Sequence changes in a nanobody against a TetR-family transcriptional regulator from Ruegeria pomeroyi

The target is a transcriptional regulator of the TetR family from Ruegeria pomeroyi; the sequence used may be one domain of it.

Target sequence: MPTQNRREESAAATRQLLLDAAARMFSQQGFAKTSLSDIAARAGATKGALYHHFSGKEALYASCYEQQAAKVAAIVRAAGTSGDPWQDTLEKCRAFLGCARLRHLNAVPIQEAIIVLGWQRWRELDSAHTMGELELALARLSDAGLLGSFDRRLLADSLFAVLVSAMMTLSESRDRAATEAELMRQLSAFLSGVMSASNRPIESEGT

Starting nanobody, numbered sequentially along the chain: EVQLVESGGGVVQPGGSLRLSCVASRIIVSENYMAWYRQTPGNQRDWLATIRTDGKTFYADSVKGRFTVSRDNAKNTVYLQMNSLRPEDTALYYCRDYQLNYWGQGTLVTVSS

Structure prediction before any mutation:
Amino acid sequence: MPTQNRREESAAATRQLLLDAAARMFSQQGFAKTSLSDIAARAGATKGALYHHFSGKEALYASCYEQQAAKVAAIVRAAGTSGDPWQDTLEKCRAFLGCARLRHLNAVPIQEAIIVLGWQRWRELDSAHTMGELELALARLSDAGLLGSFDRRLLADSLFAVLVSAMMTLSESRDRAATEAELMRQLSAFLSGVMSASNRPIESEGT
Amino acid sequence: EVQLVESGGGVVQPGGSLRLSCVASRIIVSENYMAWYRQTPGNQRDWLATIRTDGKTFYADSVKGRFTVSRDNAKNTVYLQMNSLRPEDTALYYCRDYQLNYWGQGTLVTVSS
Repeated sequence: MPTQNRREESAAATRQLLLDAAARMFSQQGFAKTSLSDIAARAGATKGALYHHFSGKEALYASCYEQQAAKVAAIVRAAGTSGDPWQDTLEKCRAFLGCARLRHLNAVPIQEAIIVLGWQRWRELDSAHTMGELELALARLSDAGLLGSFDRRLLADSLFAVLVSAMMTLSESRDRAATEAELMRQLSAFLSGVMSASNRPIESEGT
Repeated sequence: EVQLVESGGGVVQPGGSLRLSCVASRIIVSENYMAWYRQTPGNQRDWLATIRTDGKTFYADSVKGRFTVSRDNAKNTVYLQMNSLRPEDTALYYCRDYQLNYWGQGTLVTVSS
């Protein structure tokens, strides 16, 4: 009989083959048009083996998204490590935009994942990944005194919406370098506006 | 046009204290977010402390409790009081204005026996 370690390695390898096949098919056809039978066939596995690892198409999709999100988050985490919280936040935003152009980092697009999983499930899942990195960057800005009293979770959601829009615009651009430079200039202006708004005294609430 | 001039650096023994000054011209320090940074050779500048327009102060974990940022509006000057200095605090120290993104020339602090 195989050792416990060999069985764990074989099961992990099978699971990874299913994830790779699924990510490729979801990227090519989208969630709705992709079948579990075709995924299993592409991975060289049975449908029964697929169900051993995943409870259904949505669970498999969520796992594909999470694997991709972890890779994107690692790239964003590694960017912007100078110790200047302002510049570091801008460099993390730039790194995020760059990931959108790489096929293996955008096989399961964020905008589709939000539609398939729903906002709350997606937000909870991604809080340990890309959205988590954004929240950490904003926390560092706040710790440095650069944000003031804005609700950081809501600000992270707003900044994320700007980043997704920028990512989609960049993917359609014929001059990607110039478009990226302009988008980064606008992102810098957005964050500067948030800092300037936080300079105002908090008015006492009358009761 | 904007100038930030740091002074007060020098050689000090471990455990000692120094007060750095940053005199500003053509900006008003009380109307700007002002910060202190430091840099060792071959590395990026590290943020240390911020003083906001409302007077609130913020510190990096590495200096919290040992360093204090303050300002004197009449002298248009920002200070960094550095206590309990350690050899790893040896660096070139810079003053920064966030709104217009100006930097001073730096003042050298050496902590050695």

Every structure and every outcome below is computed, the outcomes being judged from the predicted binding interface; none is a laboratory measurement.

The first variant carries two mutations, Y33F and Y98K. In the working design, which is here the starting nanobody, binder Tyr33 lies in CDR1, where it rests against target Leu146, Met195 and Asn199 and hydrogen-bonds to Asn199. Binder Tyr98 lies in CDR3 and covers target Trp86 and Leu146. It would seem that Y33F and Y98K together leave the predicted affinity for the target lower, and the working design stays as it is. Neither new side chain is placed with confidence in the model. Y33F removes only a hydroxyl group, and with it the means to hydrogen-bond to Asn199, while Y98K puts a positive charge where an aromatic ring faced largely nonpolar target surface. Either change could plausibly cost affinity, and this variant cannot separate them.

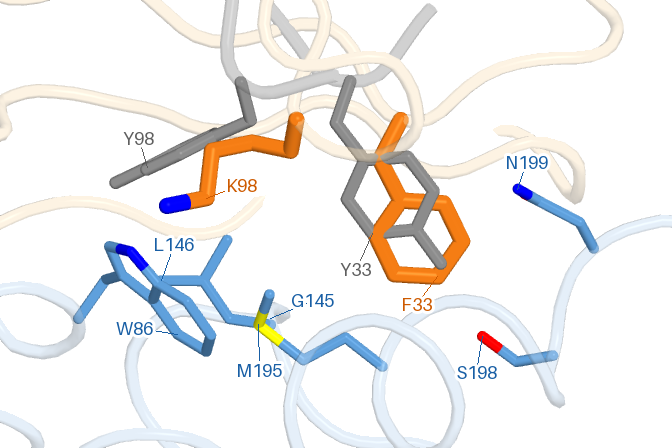
Close-up of Y33F and Y98K, with the old side chains in gray, the new ones in orange and target residues including Trp86, Leu146, Met195 and Asn199 in blue. The close-ups each come from a single predicted structure, whose polar contacts are dashed; the text follows the consensus of the predictions, so the two can differ.

The next variant changes CDR1 alone, with Y33S. The residue replaced is the same binder Tyr33, in contact with target Leu146, Met195 and Asn199. Y33S is predicted to hurt binding to the target, so tyrosine is kept. The model gives no reliable position for the serine. A likely reason is that serine is small and polar: it offers little nonpolar surface to Leu146 and Met195, even though it keeps a hydroxyl group.

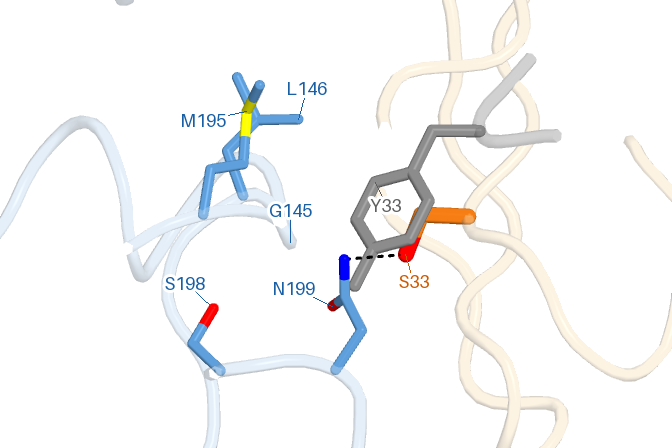
Close-up of Y33S, with target residues including Leu146, Met195 and Asn199.

Y98D returns to CDR3. Binder Tyr98 sits over target Trp86 and Leu146, and the mutation exchanges its ring for a short, negatively charged side chain. The affinity of the Y98D variant, set against the working design, is predicted to come out behind, and the mutation is not carried forward. Asp98 has no dependable placement in the model. The probable cause is a mismatch of character, since a carboxylate gains little from lying against a tryptophan and a leucine and pays a price for losing water.

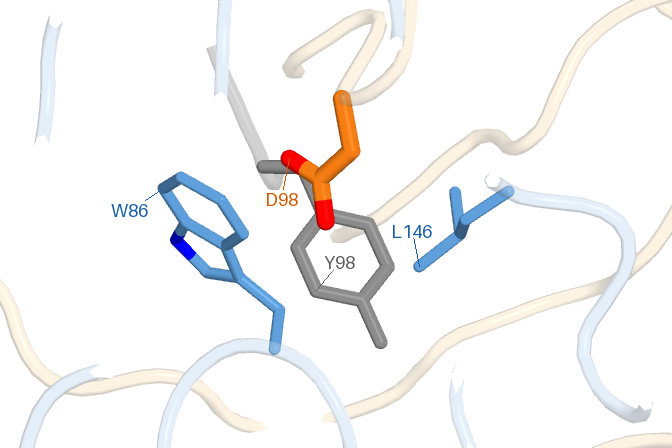
Close-up of Y98D, with target residues Trp86 and Leu146.

Y33N places an amide in CDR1. It again takes away the ring of binder Tyr33, which touches target Leu146 and Met195 and both touches and hydrogen-bonds to Asn199. Status of Y33N: predicted affinity diminished versus the working design, which remains unchanged. The asparagine is not confidently positioned. Asparagine can hydrogen-bond, so the capacity for polar contact is not what is missing; more likely, its polar side chain is a poor partner for the nonpolar Leu146 and Met195.

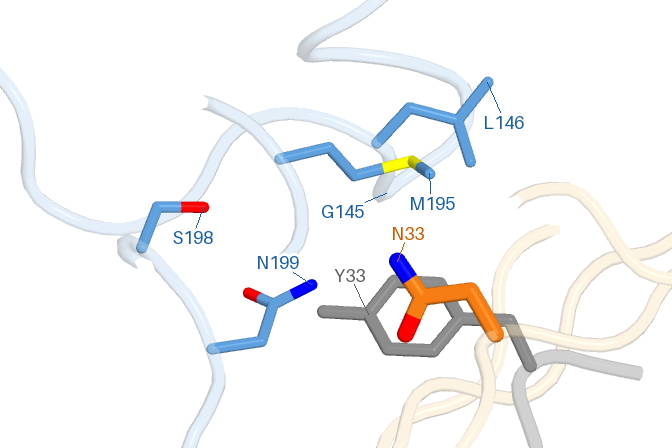
Close-up of Y33N, with target residues including Leu146, Met195 and Asn199.

Q99H concerns the CDR3 residue next to Tyr98. In the working design, binder Gln99 makes no steady contact with the target. It would seem that Q99H leaves the predicted affinity about where it was, and the working design keeps glutamine. The model does show a new interaction, a hydrogen bond between binder His99 and target Ser196. One polar contact at this position may simply add too little to shift the prediction, as hydrogen bonds formed at a surface replace bonds to water.

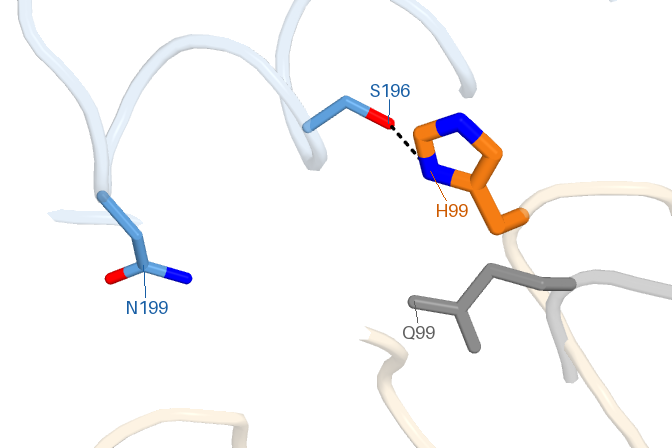
Close-up of Q99H, with target residues Ser196 and Asn199.

Y33W tests a larger aromatic residue in CDR1. The tyrosine it replaces reaches target Leu146, Met195 and Asn199, with a hydrogen bond to the last. Y33W is predicted to hurt binding to the target, and Tyr33 stays. The tryptophan has no trustworthy placement in the model. Tryptophan is nonpolar enough for Leu146 and Met195, so its bulk is the likelier problem, although the lack of a clear position leaves that open.

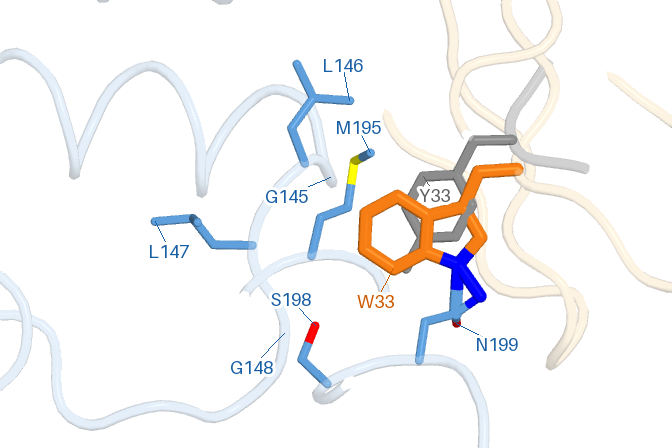
Close-up of Y33W, with target residues including Leu146, Met195 and Asn199.

F58Y adds a hydroxyl group to an aromatic ring in CDR2. Binder Phe58 lies against target Ala144 and Gly145, a stretch with almost no side chain of its own. The affinity of the F58Y variant, set against the working design, is predicted to come out about even, and the mutation is not adopted. Tyr58 keeps the same neighbors, Ala144 and Gly145. The simplest reading is that the aromatic ring supplies most of the contact here, and both residues have one.

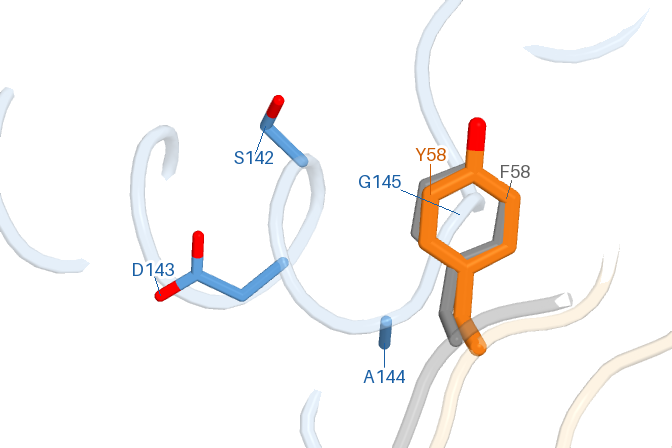
Close-up of F58Y, with target residues Ser142, Asp143, Ala144 and Gly145.

Y98K now appears without any accompanying change. As before, binder Tyr98 in CDR3 covers target Trp86 and Leu146. Status of Y98K: predicted affinity diminished versus the working design, which is retained. The lysine is not placed with confidence. Its charged end is likely to favor water over the nonpolar surface that tyrosine covers. The result also bears on the earlier pair: the lysine is harmful by itself in the prediction, whereas the effect of Y33F remains unknown, because that mutation is never examined alone.

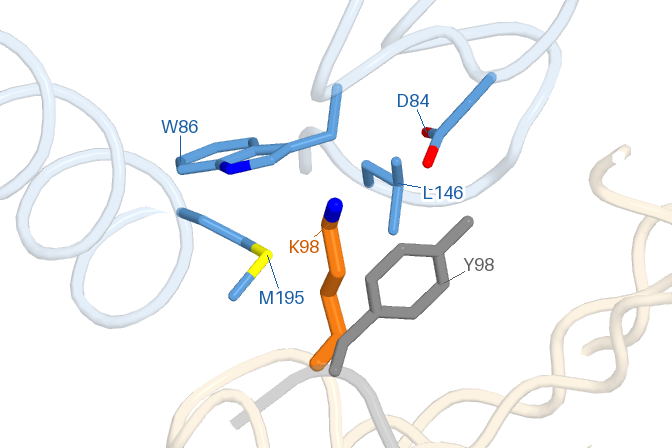
Close-up of Y98K, with target residues Asp84, Trp86, Leu146 and Met195.

Y33V puts a compact, branched nonpolar residue in CDR1. It gives up the ring of binder Tyr33 and its contacts with target Leu146, Met195 and Asn199, including the hydrogen bond. It would seem that Y33V leaves the predicted affinity for the target higher, and it becomes part of the working design. Binder Val33 now touches only Met195. Elsewhere, binder Thr50 comes into contact with target Gly145, and the side chain of binder Arg52 hydrogen-bonds to the backbone of Gly145 and Ala197. A plausible inference is that a small nonpolar residue suits Met195 while letting the neighboring CDR2 residues engage more closely, which would offset the lost hydrogen bond.

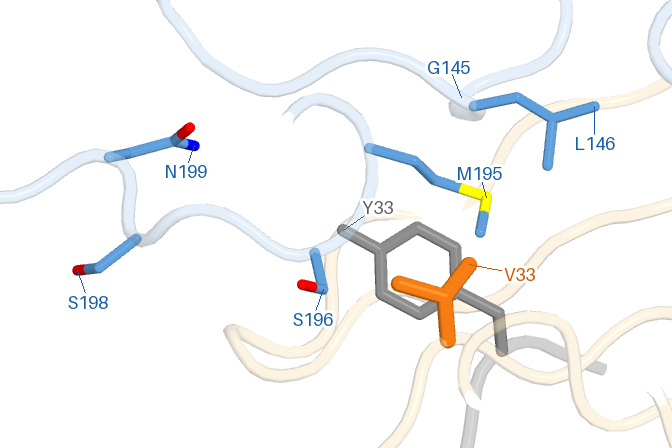
Close-up of Y33V, with target residues including Leu146, Met195, Ser196 and Asn199.

The following variant combines F58Y and Q99H on the design that now carries Val33. Binder Phe58 rests on target Ala144 and Gly145, and binder Gln99 now lies against target Ser196. Together, F58Y and Q99H are predicted to help binding to the target, and both are carried forward. Tyr58 holds the same contacts as phenylalanine, while His99 hydrogen-bonds to Ser196. Each mutation was about neutral alone when position 33 was still tyrosine, so the gain may depend on the pairing, on the new background, or on both. The hydrogen bond from His99 is the visible difference, but the comparison does not show which mutation deserves the credit.

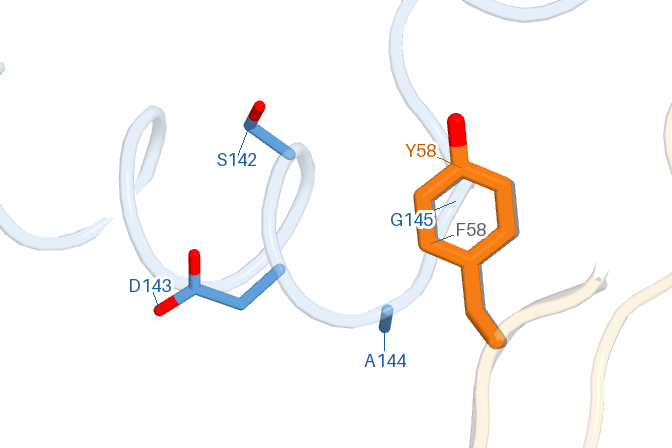
Close-up of F58Y, with target residues Ser142, Asp143, Ala144 and Gly145.

Y98M replaces the CDR3 tyrosine with a flexible, uncharged side chain. In the current working design, binder Tyr98 touches target Trp86, Leu146 and Met195. The affinity of the Y98M variant, set against the working design, is predicted to come out ahead, and methionine is adopted. Met98 keeps all of the same neighbors. Because the contacts are unchanged, they do not explain the gain by themselves; a reasonable inference is that a flexible nonpolar side chain fits this nonpolar surface more comfortably than a rigid ring with a hydroxyl group.

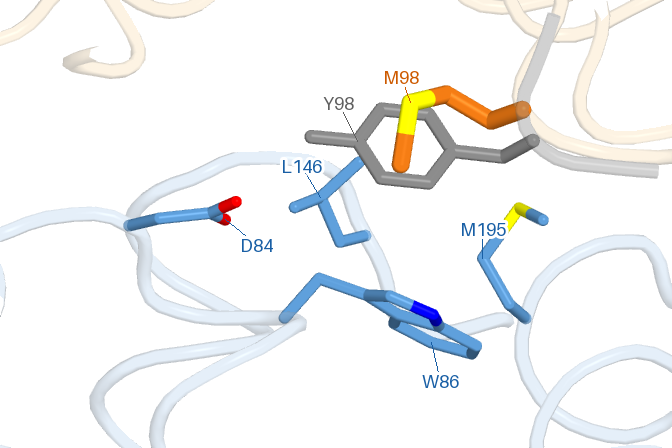
Close-up of Y98M, with target residues Asp84, Trp86, Leu146 and Met195.

S30R introduces a long, positively charged side chain in CDR1. Binder Ser30 has no steady contact with the target. Status of S30R: predicted affinity about the same as that of the working design, which keeps serine. Arg30 makes no steady contact either. The position appears to lie outside the effective interface, where even a large change of size and charge has little to act on.

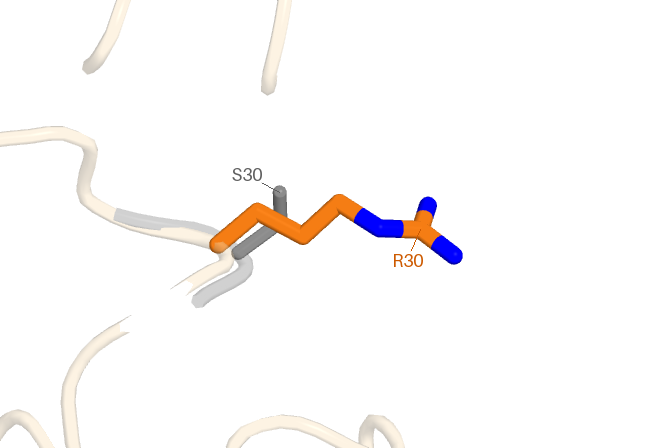
Close-up of S30R, where no target residue is close enough to be drawn.

V33L lengthens the nonpolar side chain in CDR1 by one carbon. Binder Val33 rests against target Met195. It would seem that V33L leaves the predicted affinity for the target lower, and valine stays. Leu33 still touches Met195, so the contacts do not account for the loss. Limited room for a larger side chain is one possibility, but the model does not establish it.

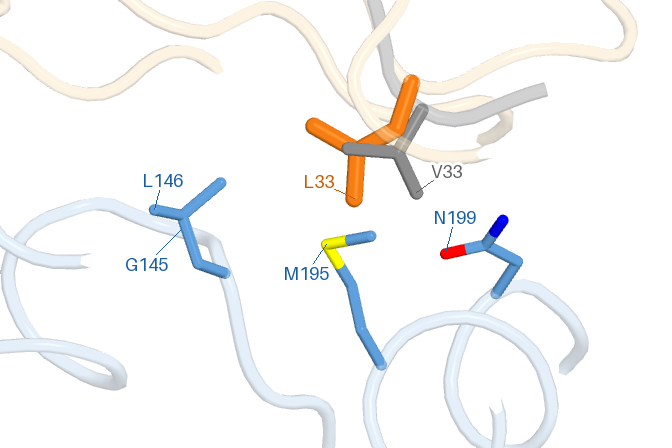
Close-up of V33L, with target residues Gly145, Leu146, Met195 and Asn199.

Y58W enlarges the aromatic residue in CDR2. Binder Tyr58 lies on target Ala144 and Gly145. Y58W is predicted to leave binding to the target about the same, and tyrosine is kept. Trp58 covers the same pair. Nearby, binder Asp46 comes to rest against target Gly83, and the backbones of binder Trp47 and target Gly83 form a hydrogen bond. These additions bring no clear predicted benefit; the shared feature of the aromatic residues at this position is again a flat ring over Ala144 and Gly145.

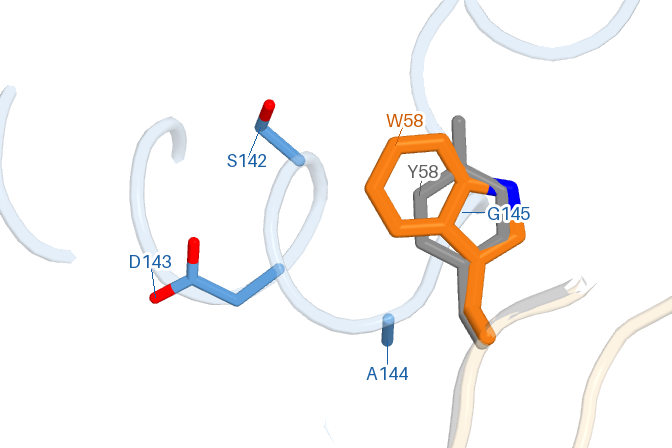
Close-up of Y58W, with target residues Ser142, Asp143, Ala144 and Gly145.

Y58I removes the ring from the same position. It replaces binder Tyr58, in contact with target Ala144 and Gly145, with a branched aliphatic residue. The affinity of the Y58I variant, set against the working design, is predicted to come out far behind, and the mutation is rejected. The isoleucine has no confident position. Isoleucine is strongly nonpolar, so greasiness alone does not seem to be enough; the likely loss is the broad, flat surface of an aromatic ring.

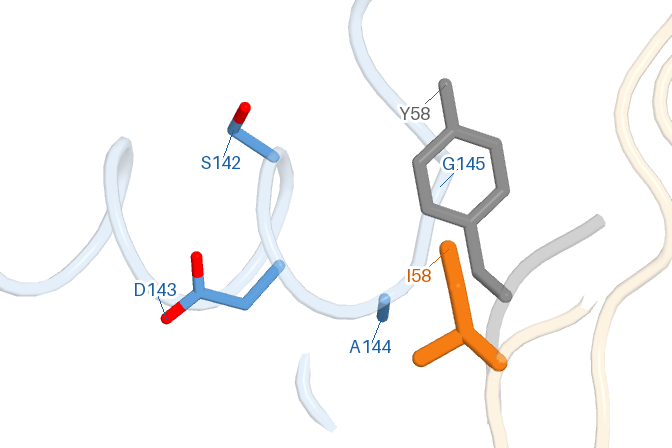
Close-up of Y58I, with target residues Ser142, Asp143, Ala144 and Gly145.

The best design overall therefore carries Y33V, F58Y, Y98M and Q99H, and it is predicted to bind far better than the starting nanobody.

Final nanobody sequence: EVQLVESGGGVVQPGGSLRLSCVASRIIVSENVMAWYRQTPGNQRDWLATIRTDGKTYYADSVKGRFTVSRDNAKNTVYLQMNSLRPEDTALYYCRDMHLNYWGQGTLVTVSS

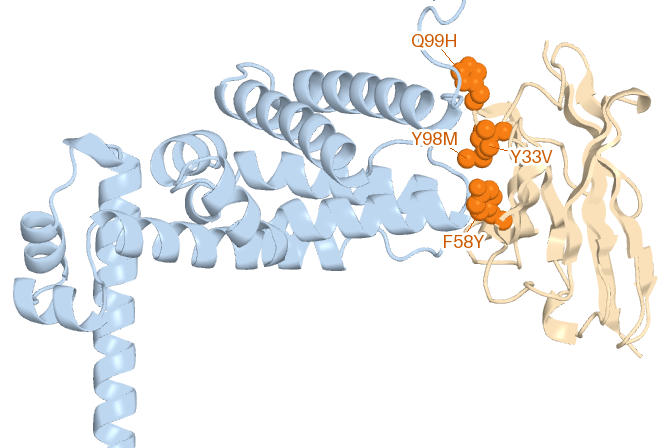
The whole final complex, with the target in pale blue, the binder in pale orange and the side chains that differ from the start as orange spheres.

Taken together, the predictions favor a binder that meets this target with nonpolar side chains at its center and well-placed polar ones around them. At binder position 33, facing target Met195, they favor valine: serine, asparagine and tryptophan are each predicted to be worse than tyrosine, and leucine worse than valine. Polar replacements and added bulk are best avoided there. At position 98, against target Trp86, Leu146 and Met195, an uncharged side chain with ample nonpolar surface is favored. Methionine is preferred to tyrosine, while lysine and aspartate, of opposite charge, both do harm.

Position 58 calls for an aromatic residue over target Ala144 and Gly145. Phenylalanine and tyrosine are roughly interchangeable in the starting background, as are tyrosine and tryptophan later, but isoleucine is strongly disfavored. At position 99, histidine can hydrogen-bond to target Ser196; its value is uncertain, because it is neutral alone and appears in a better design only alongside F58Y. Position 30 offers little to work with.

The rest of the interface is never varied, so its importance is inferred from the model alone. Binder Arg96 forms a salt bridge with target Asp84, to which Tyr37 also hydrogen-bonds, and Gln44 hydrogen-bonds to Ser82. Trp47 covers Pro85 and Ala144. The side chains of Thr50 and Arg52 hydrogen-bond to target backbone, Thr50 at Ala144 and Arg52 at Gly145, Leu147 and Met195. Keeping these residues is the cautious choice: a positive charge facing Asp84, hydrogen-bonding side chains along the exposed backbone, and no charge set against the nonpolar patch around Trp86 and Leu146.